# Nanobody variants against a DUF910 family protein

The target is a DUF910 family protein from Bacillales.

Target sequence: MKSYFDVQQLLKRYGTVIYTGDRALDLELMEEEVNELNRMGMIDKQVFLQARIVLREEKRKAGS

Starting nanobody, numbered sequentially along the chain: QVQLVESGGGLVQAGGSLRLSCAASGFTGSPDISGWYRQAPGKQRELVAAIDNGGLIYYADFVKGRFTISRGNAKNTVYLQMNSLSVEDTAVYYCATDELDGGNLPTERYWGQGTQVTVSS

Modelled complex:
Amino acid sequence: MKSYFDVQQLLKRYGTVIYTGDRALDLELMEEEVNELNRMGMIDKQVFLQARIVLREEKRKAGS
Amino acid sequence: QVQLVESGGGLVQAGGSLRLSCAASGFTGSPDISGWYRQAPGKQRELVAAIDNGGLIYYADFVKGRFTISRGNAKNTVYLQMNSLSVEDTAVYYCATDELDGGNLPTERYWGQGTQVTVSS
Repeated sequence: MKSYFDVQQLLKRYGTVIYTGDRALDLELMEEEVNELNRMGMIDKQVFLQARIVLREEKRKAGS
Repeated sequence: QVQLVESGGGLVQAGGSLRLSCAASGFTGSPDISGWYRQAPGKQRELVAAIDNGGLIYYADFVKGRFTISRGNAKNTVYLQMNSLSVEDTAVYYCATDELDGGNLPTERYWGQGTQVTVSS
């Protein structure tokens, strides 16, 4: 898991597509969904950590 | 002011070991995910290893059990023990730490200046 696209594909696999037109809002909703999948035990802990790292990198890019 | 300072880099022969340290100070919020990244000349920076507050650890596939990330006790210090080094591990190694600002708000990621690791054959 290395990219924003990889996180999108992860969420799509679990039936979630996030696209509001606002990149910052999309990133927040994606992080919330990743957290929810982890709480439900749906994703591996390694995948959970990797996804958070990617999304936080993307938030930083979007804020610049 | 947040500062991350890497140390422990240097020149080492292939098969050798190095221990990198990252001392962090100046956080006003809570540090969360800390990680080690590396960048070789002409290549993109890549994640090597990461650790979060809960003790979850990630290693990139190329690590193959040779490196160990750890966190000092109550201090904001992160270590990378690198064993069985090869020429392909030659790069500038950077530490980075994410800071939570007290909730679900966007985190800040802070970077050190980097420490050079050079592995000779």

All structures and binding outcomes here are computed predictions, not laboratory measurements.

## Step 1: Arg109Asp

Against the target, the Arg109Asp form is predicted to perform on a par with the starting design, which remains the incumbent. In CDR3, Arg109 hydrogen-bonds to the backbone of target Ile53 and pairs with Glu57, but lies against the target's like-charged Arg60. Aspartate instead forms a salt bridge with Arg60, while binder Asp32 gains one with target Arg52. The gains and losses plausibly cancel.

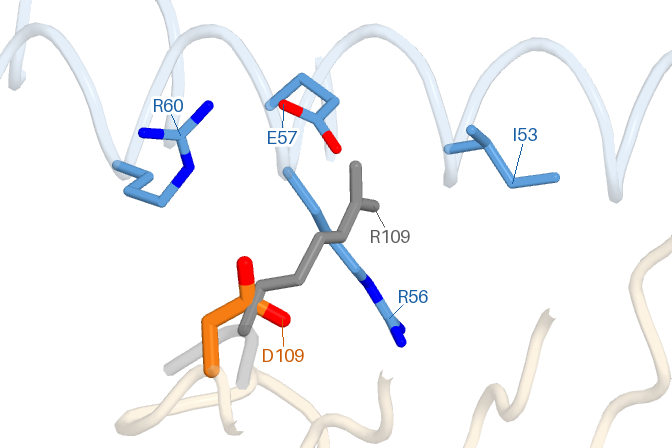
Arg109Asp, with the old side chain in gray, the new one in orange, and target Ile53, Arg56, Glu57 and Arg60 in blue. The close-ups each come from a single predicted structure, whose polar contacts are dashed; the text goes by what most predictions agree on, which may be fewer bonds.

## Step 2: Asp52Gln

For Asp52Gln, the predicted binding verdict is unfavorable. In CDR2, Asp52 rests against target Leu49 and forms a salt bridge with target Arg52. Glutamine is longer and uncharged, so losing that pairing is a likely cause, though the variant cannot be placed reliably on the target.

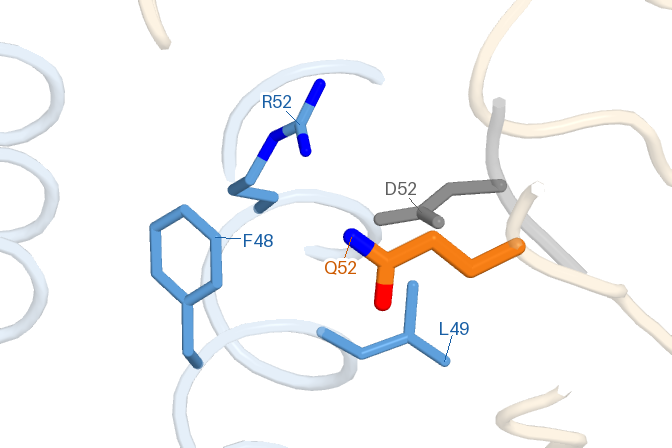
Asp52Gln beside target Phe48, Leu49 and Arg52.

## Step 3: Asp52Gly

Here Asp52Gly is examined, and modelled binding is diminished by it. Glycine removes the side chain that meets target Leu49 and Arg52, and no dependable pose emerges. Since both a longer and a smaller neutral residue fall short, charge seems to matter here.

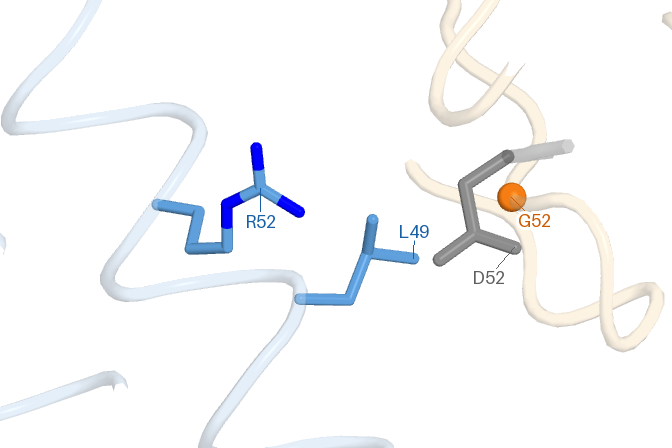
Asp52Gly with target Leu49 and Arg52.

## Step 4: Tyr58Phe

The Tyr58Phe form is expected to bind about as well as the incumbent, so tyrosine stays. Either ring at this CDR2 position lies against target Leu49 and Gln50, but only tyrosine hydrogen-bonds to Gln50. Its hydroxyl therefore appears dispensable.

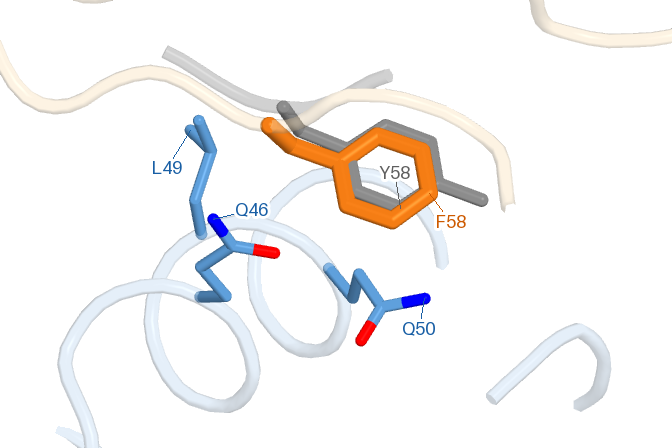
Tyr58Phe near target Gln46, Leu49 and Gln50.

## Step 5: Thr107Gln

For Thr107Gln, the computed verdict is neutral, and the substitution is not kept. Glutamine preserves this CDR3 position's contact with target Arg56 and adds a hydrogen bond to it, while binder Leu47 loses touch with target Ile53. A new hydrogen bond may bring little when it merely replaces one to water.

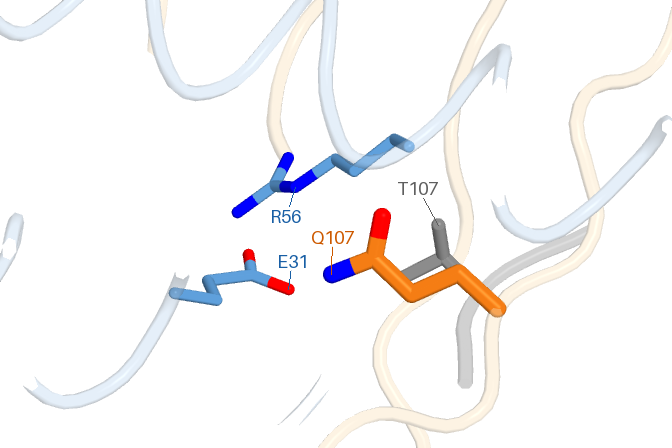
Thr107Gln with target Glu31 and Arg56.

## Step 6: Ile33Tyr

With Ile33Tyr, predicted binding is diminished. In CDR1, Ile33 nestles against Leu49, Arg52 and Ile53 on a target helix. The tyrosine variant has no trustworthy placement, but a large ring with a polar tip may fit this mostly nonpolar patch poorly.

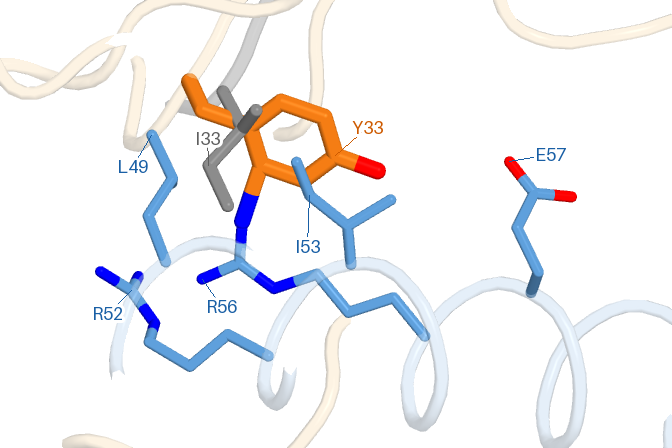
Ile33Tyr among target Leu49, Arg52, Ile53, Arg56 and Glu57.

## Step 7: Tyr58Arg

Against the target, the Tyr58Arg form is predicted to perform worse than the incumbent. A flexible, positive chain replaces the ring that covers target Leu49 and Gln50, and the pose becomes uncertain. Because phenylalanine is tolerated, the loss probably reflects the missing ring or the added charge.

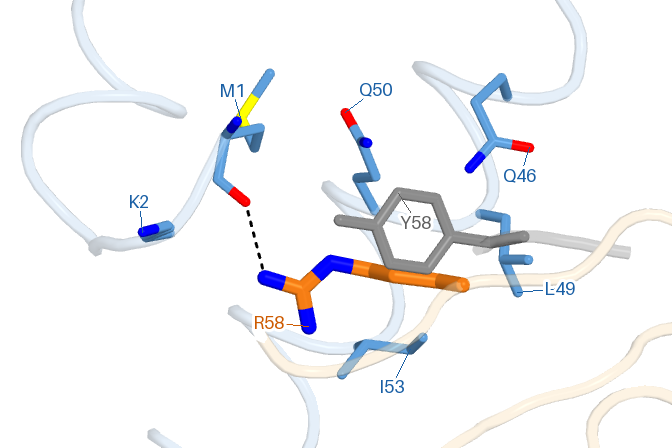
Tyr58Arg with target residues including Lys2, Leu49, Gln50 and Ile53.

## Step 8: Tyr58Lys

For Tyr58Lys, the modelled verdict is unfavorable, and the starting design is still the incumbent. No reliable pose shows what replaces the ring's contacts with target Leu49 and Gln50. Together, the variants at this position suggest a preference for a neutral aromatic face over a long cation.

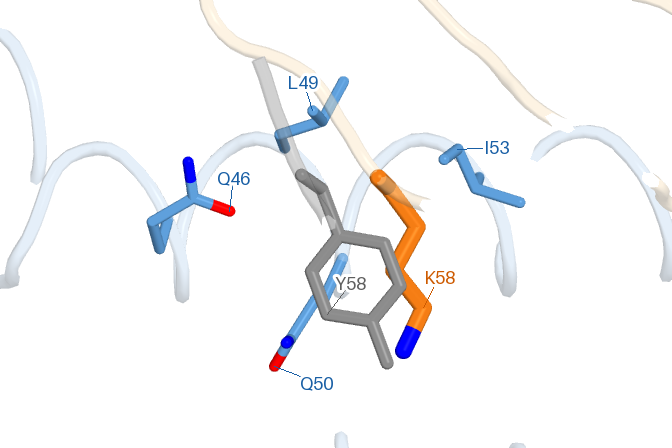
Tyr58Lys beside target Gln46, Leu49, Gln50 and Ile53.

## Step 9: Pro106Phe

Here Pro106Phe is examined. Predicted binding is enhanced by it, and this variant becomes the incumbent. Pro106, in CDR3, makes no consistent contact with the target. Phenylalanine lies against target Arg56 and Lys59 and makes backbone hydrogen bonds with target Glu31 and Lys59.

Arginine and lysine have long hydrocarbon stems that can support a ring. Replacing proline also frees the backbone and restores its amide hydrogen, so both packing and loop geometry may contribute.

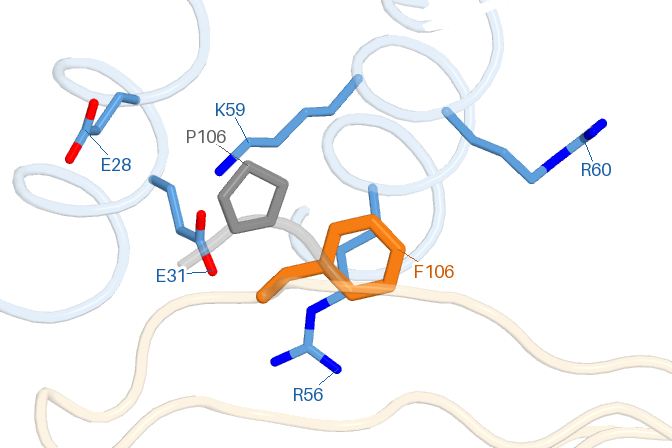
Pro106Phe with target Glu28, Glu31, Arg56, Lys59 and Arg60.

## Step 10: Ile57Thr

The Ile57Thr form is predicted to outperform the incumbent and is carried forward, with Phe106 retained. This CDR2 position makes the same backbone hydrogen bond to target Gln46 before and after.

The differences lie elsewhere. Binder Tyr58 now meets target Ile53, binder Asp98 settles against target Arg56, and binder Asn104 gains a backbone hydrogen bond with target Asn35, while binder Asp52 leaves target Leu49. The smaller, more polar threonine may act indirectly, by changing how the nanobody sits.

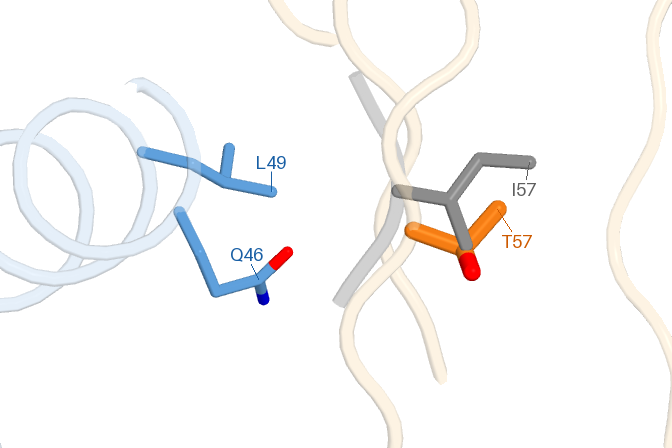
Ile57Thr near target Gln46 and Leu49.

## Step 11: Asp52Phe

For Asp52Phe, the computed verdict is strongly unfavorable. Phenylalanine cannot reproduce the salt bridge with target Arg52, and the variant finds no convincing pose. Like glutamine and glycine it lacks the negative charge, and its bulk may add a further penalty.

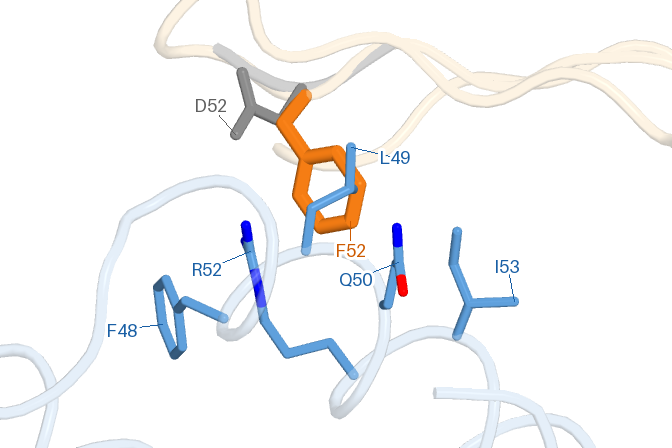
Asp52Phe laid onto the earlier design's pose, with target Phe48, Leu49, Gln50, Arg52 and Ile53.

## Step 12: Leu100Pro

With Leu100Pro, modelled binding is greatly diminished. Either residue at this CDR3 position only grazes target Arg56. Farther along the loop, however, binder Asn104 loses its bond with target Asn35, and binder Leu105 and Phe106 lose their contacts with target Glu31. Proline's constrained backbone probably reshapes the loop, so a residue with little direct contact can still matter.

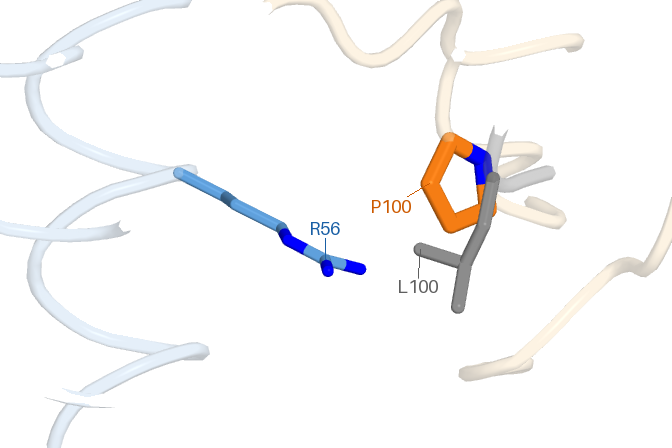
Leu100Pro beside target Arg56.

## Step 13: Phe106Gly

Against the target, the Phe106Gly form is expected to perform far worse than the incumbent. The packing against target Arg56 and Lys59 disappears, as do the backbone hydrogen bonds from this position to target Glu31 and from binder Asn104 to target Asn35. Glycine also has an amide hydrogen, so simply being rid of proline seems insufficient. The ring probably anchors the loop.

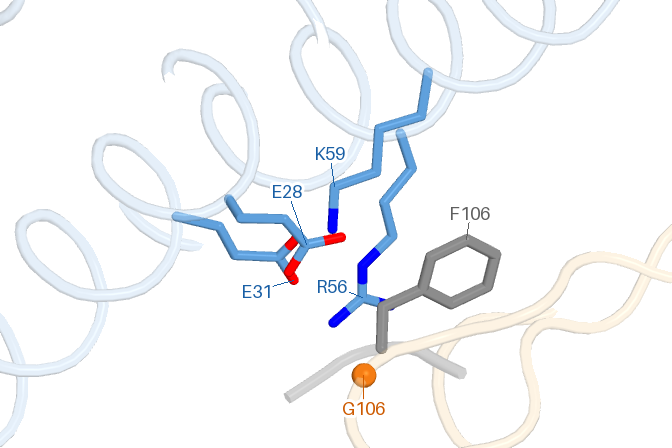
Phe106Gly with target Glu28, Glu31, Arg56 and Lys59.

## Step 14: Leu105Gly

For Leu105Gly, the predicted verdict is strongly unfavorable. In CDR3, Leu105 rests on target Glu31 and Glu32, whereas glycine makes no lasting contact. Elsewhere, some contacts form, but the salt bridges from binder Asp32 to target Arg52 and from binder Asp61 to target Lys2 are lost. Leucine likely covers the nonpolar stems of the glutamates and steadies the loop.

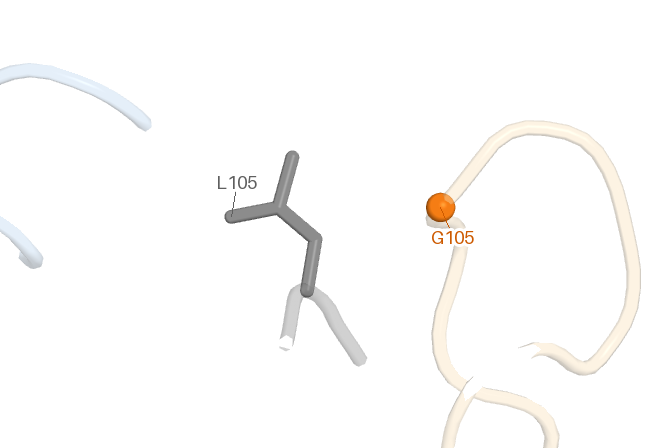
Leu105Gly, with the old binder laid onto the new pose and no target residue near enough to draw.

## Step 15: Leu56Ile

Here Leu56Ile is examined. Computed binding is enhanced by it, and Ile56 joins Thr57 and Phe106 in the incumbent. Both isomers at this CDR2 position touch target Lys45, Gln46 and Leu49, so the contacts do not explain the gain. Branching nearer the backbone may subtly improve the fit.

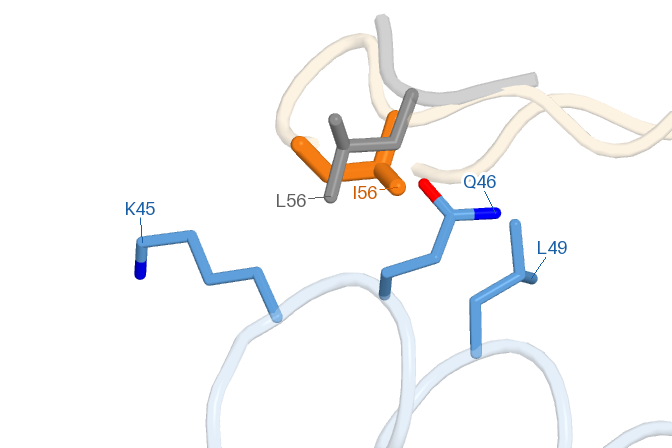
Leu56Ile against target Lys45, Gln46 and Leu49.

## Step 16: Leu105Ile

The Leu105Ile form is predicted to perform on a par with the incumbent, so leucine stays. Isoleucine keeps the contact with target Glu31 but not Glu32, and binder Phe106 slips off target Lys59. Set beside the glycine result, this suggests that aliphatic bulk matters here more than exact shape.

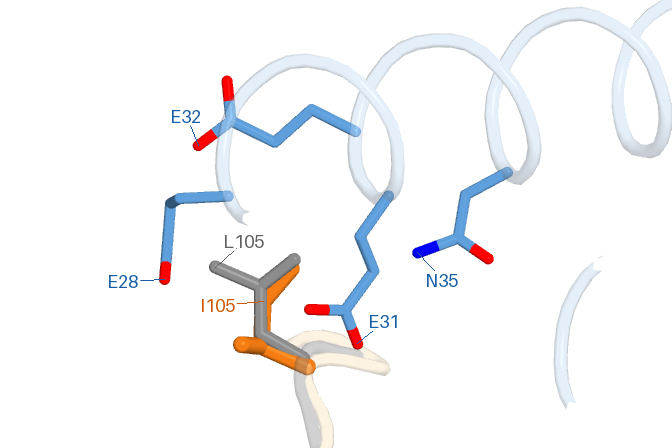
Leu105Ile with target Glu28, Glu31, Glu32 and Asn35.

## Step 17: Ile33Trp

For Ile33Trp, the modelled verdict is strongly unfavorable. The incumbent's Ile33 sits against target Leu49 and Arg52, while the tryptophan variant cannot be positioned with confidence. As with tyrosine, the ring is probably too large for the site.

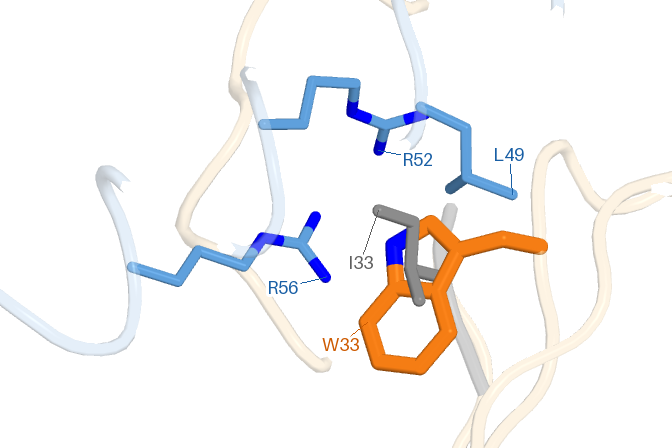
Ile33Trp near target Leu49, Arg52 and Arg56.

## Step 18: Ile33Leu

With Ile33Leu, predicted binding is diminished. Leucine still reaches target Leu49 but no longer meets Arg52. The isomers match in size and are similarly hydrophobic, so this position appears to select for shape as well.

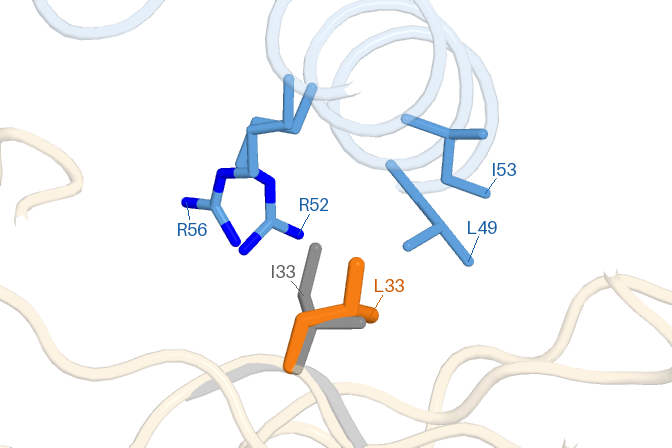
Ile33Leu among target Leu49, Arg52, Ile53 and Arg56.

## Step 19: Ile33Glu

Against the target, the Ile33Glu form is expected to perform far worse than the incumbent, which keeps isoleucine. Although target Arg52 offers a possible charge partner, no credible pose results. A carboxylate is costly to strip of water and is probably a poor replacement for nonpolar packing against target Leu49.

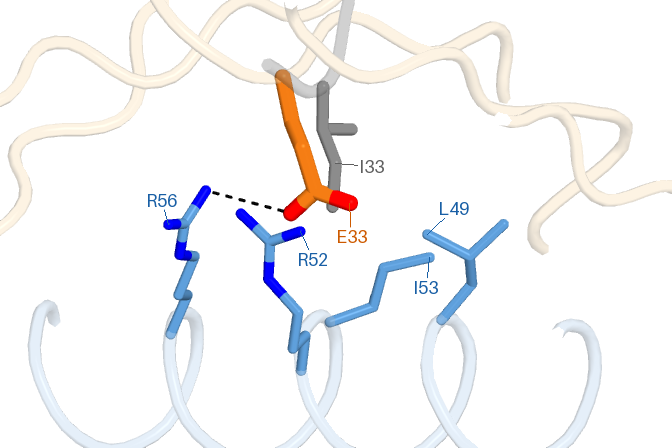
Ile33Glu beside target Leu49, Arg52, Ile53 and Arg56.

## The highest-ranked design

The best variant in the series carries Leu56Ile, Ile57Thr and Pro106Phe. It is predicted to bind far better than the starting design, and its interface is modelled with confidence.

Final sequence: QVQLVESGGGLVQAGGSLRLSCAASGFTGSPDISGWYRQAPGKQRELVAAIDNGGITYYADFVKGRFTISRGNAKNTVYLQMNSLSVEDTAVYYCATDELDGGNLFTERYWGQGTQVTVSS

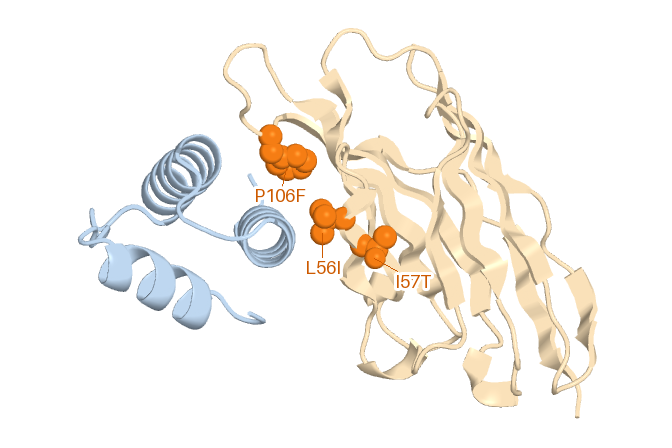
The final complex, with the target in pale blue, the binder in pale orange and the side chains that differ from the start as orange spheres.

## What this target wants from a binder

The predictions favor acidic residues facing the target's arginines. Binder Asp52 pairs with target Arg52, and every neutral replacement tried ranks lower. Binder Asp32 pairs with target Arg52 and Arg56, and binder Asp98 with Arg56, though neither is varied here.

Along the target helix from Lys45 to Ile53, they favor closely fitted nonpolar side chains: isoleucine at binder positions 33 and 56, and tyrosine or phenylalanine at 58. Threonine is preferred to isoleucine at 57, apparently through an indirect effect.

In CDR3, they favor phenylalanine at 106 against target Arg56 and Lys59, and leucine or isoleucine at 105 against target Glu31. Even a charged surface offers places for hydrophobic packing.

The predictions disfavor removing the binder's charge at 52, placing a positive residue at 58, or putting a large ring, glutamate or even leucine at 33. They also weigh heavily against glycine at 105 or 106 and proline at 100.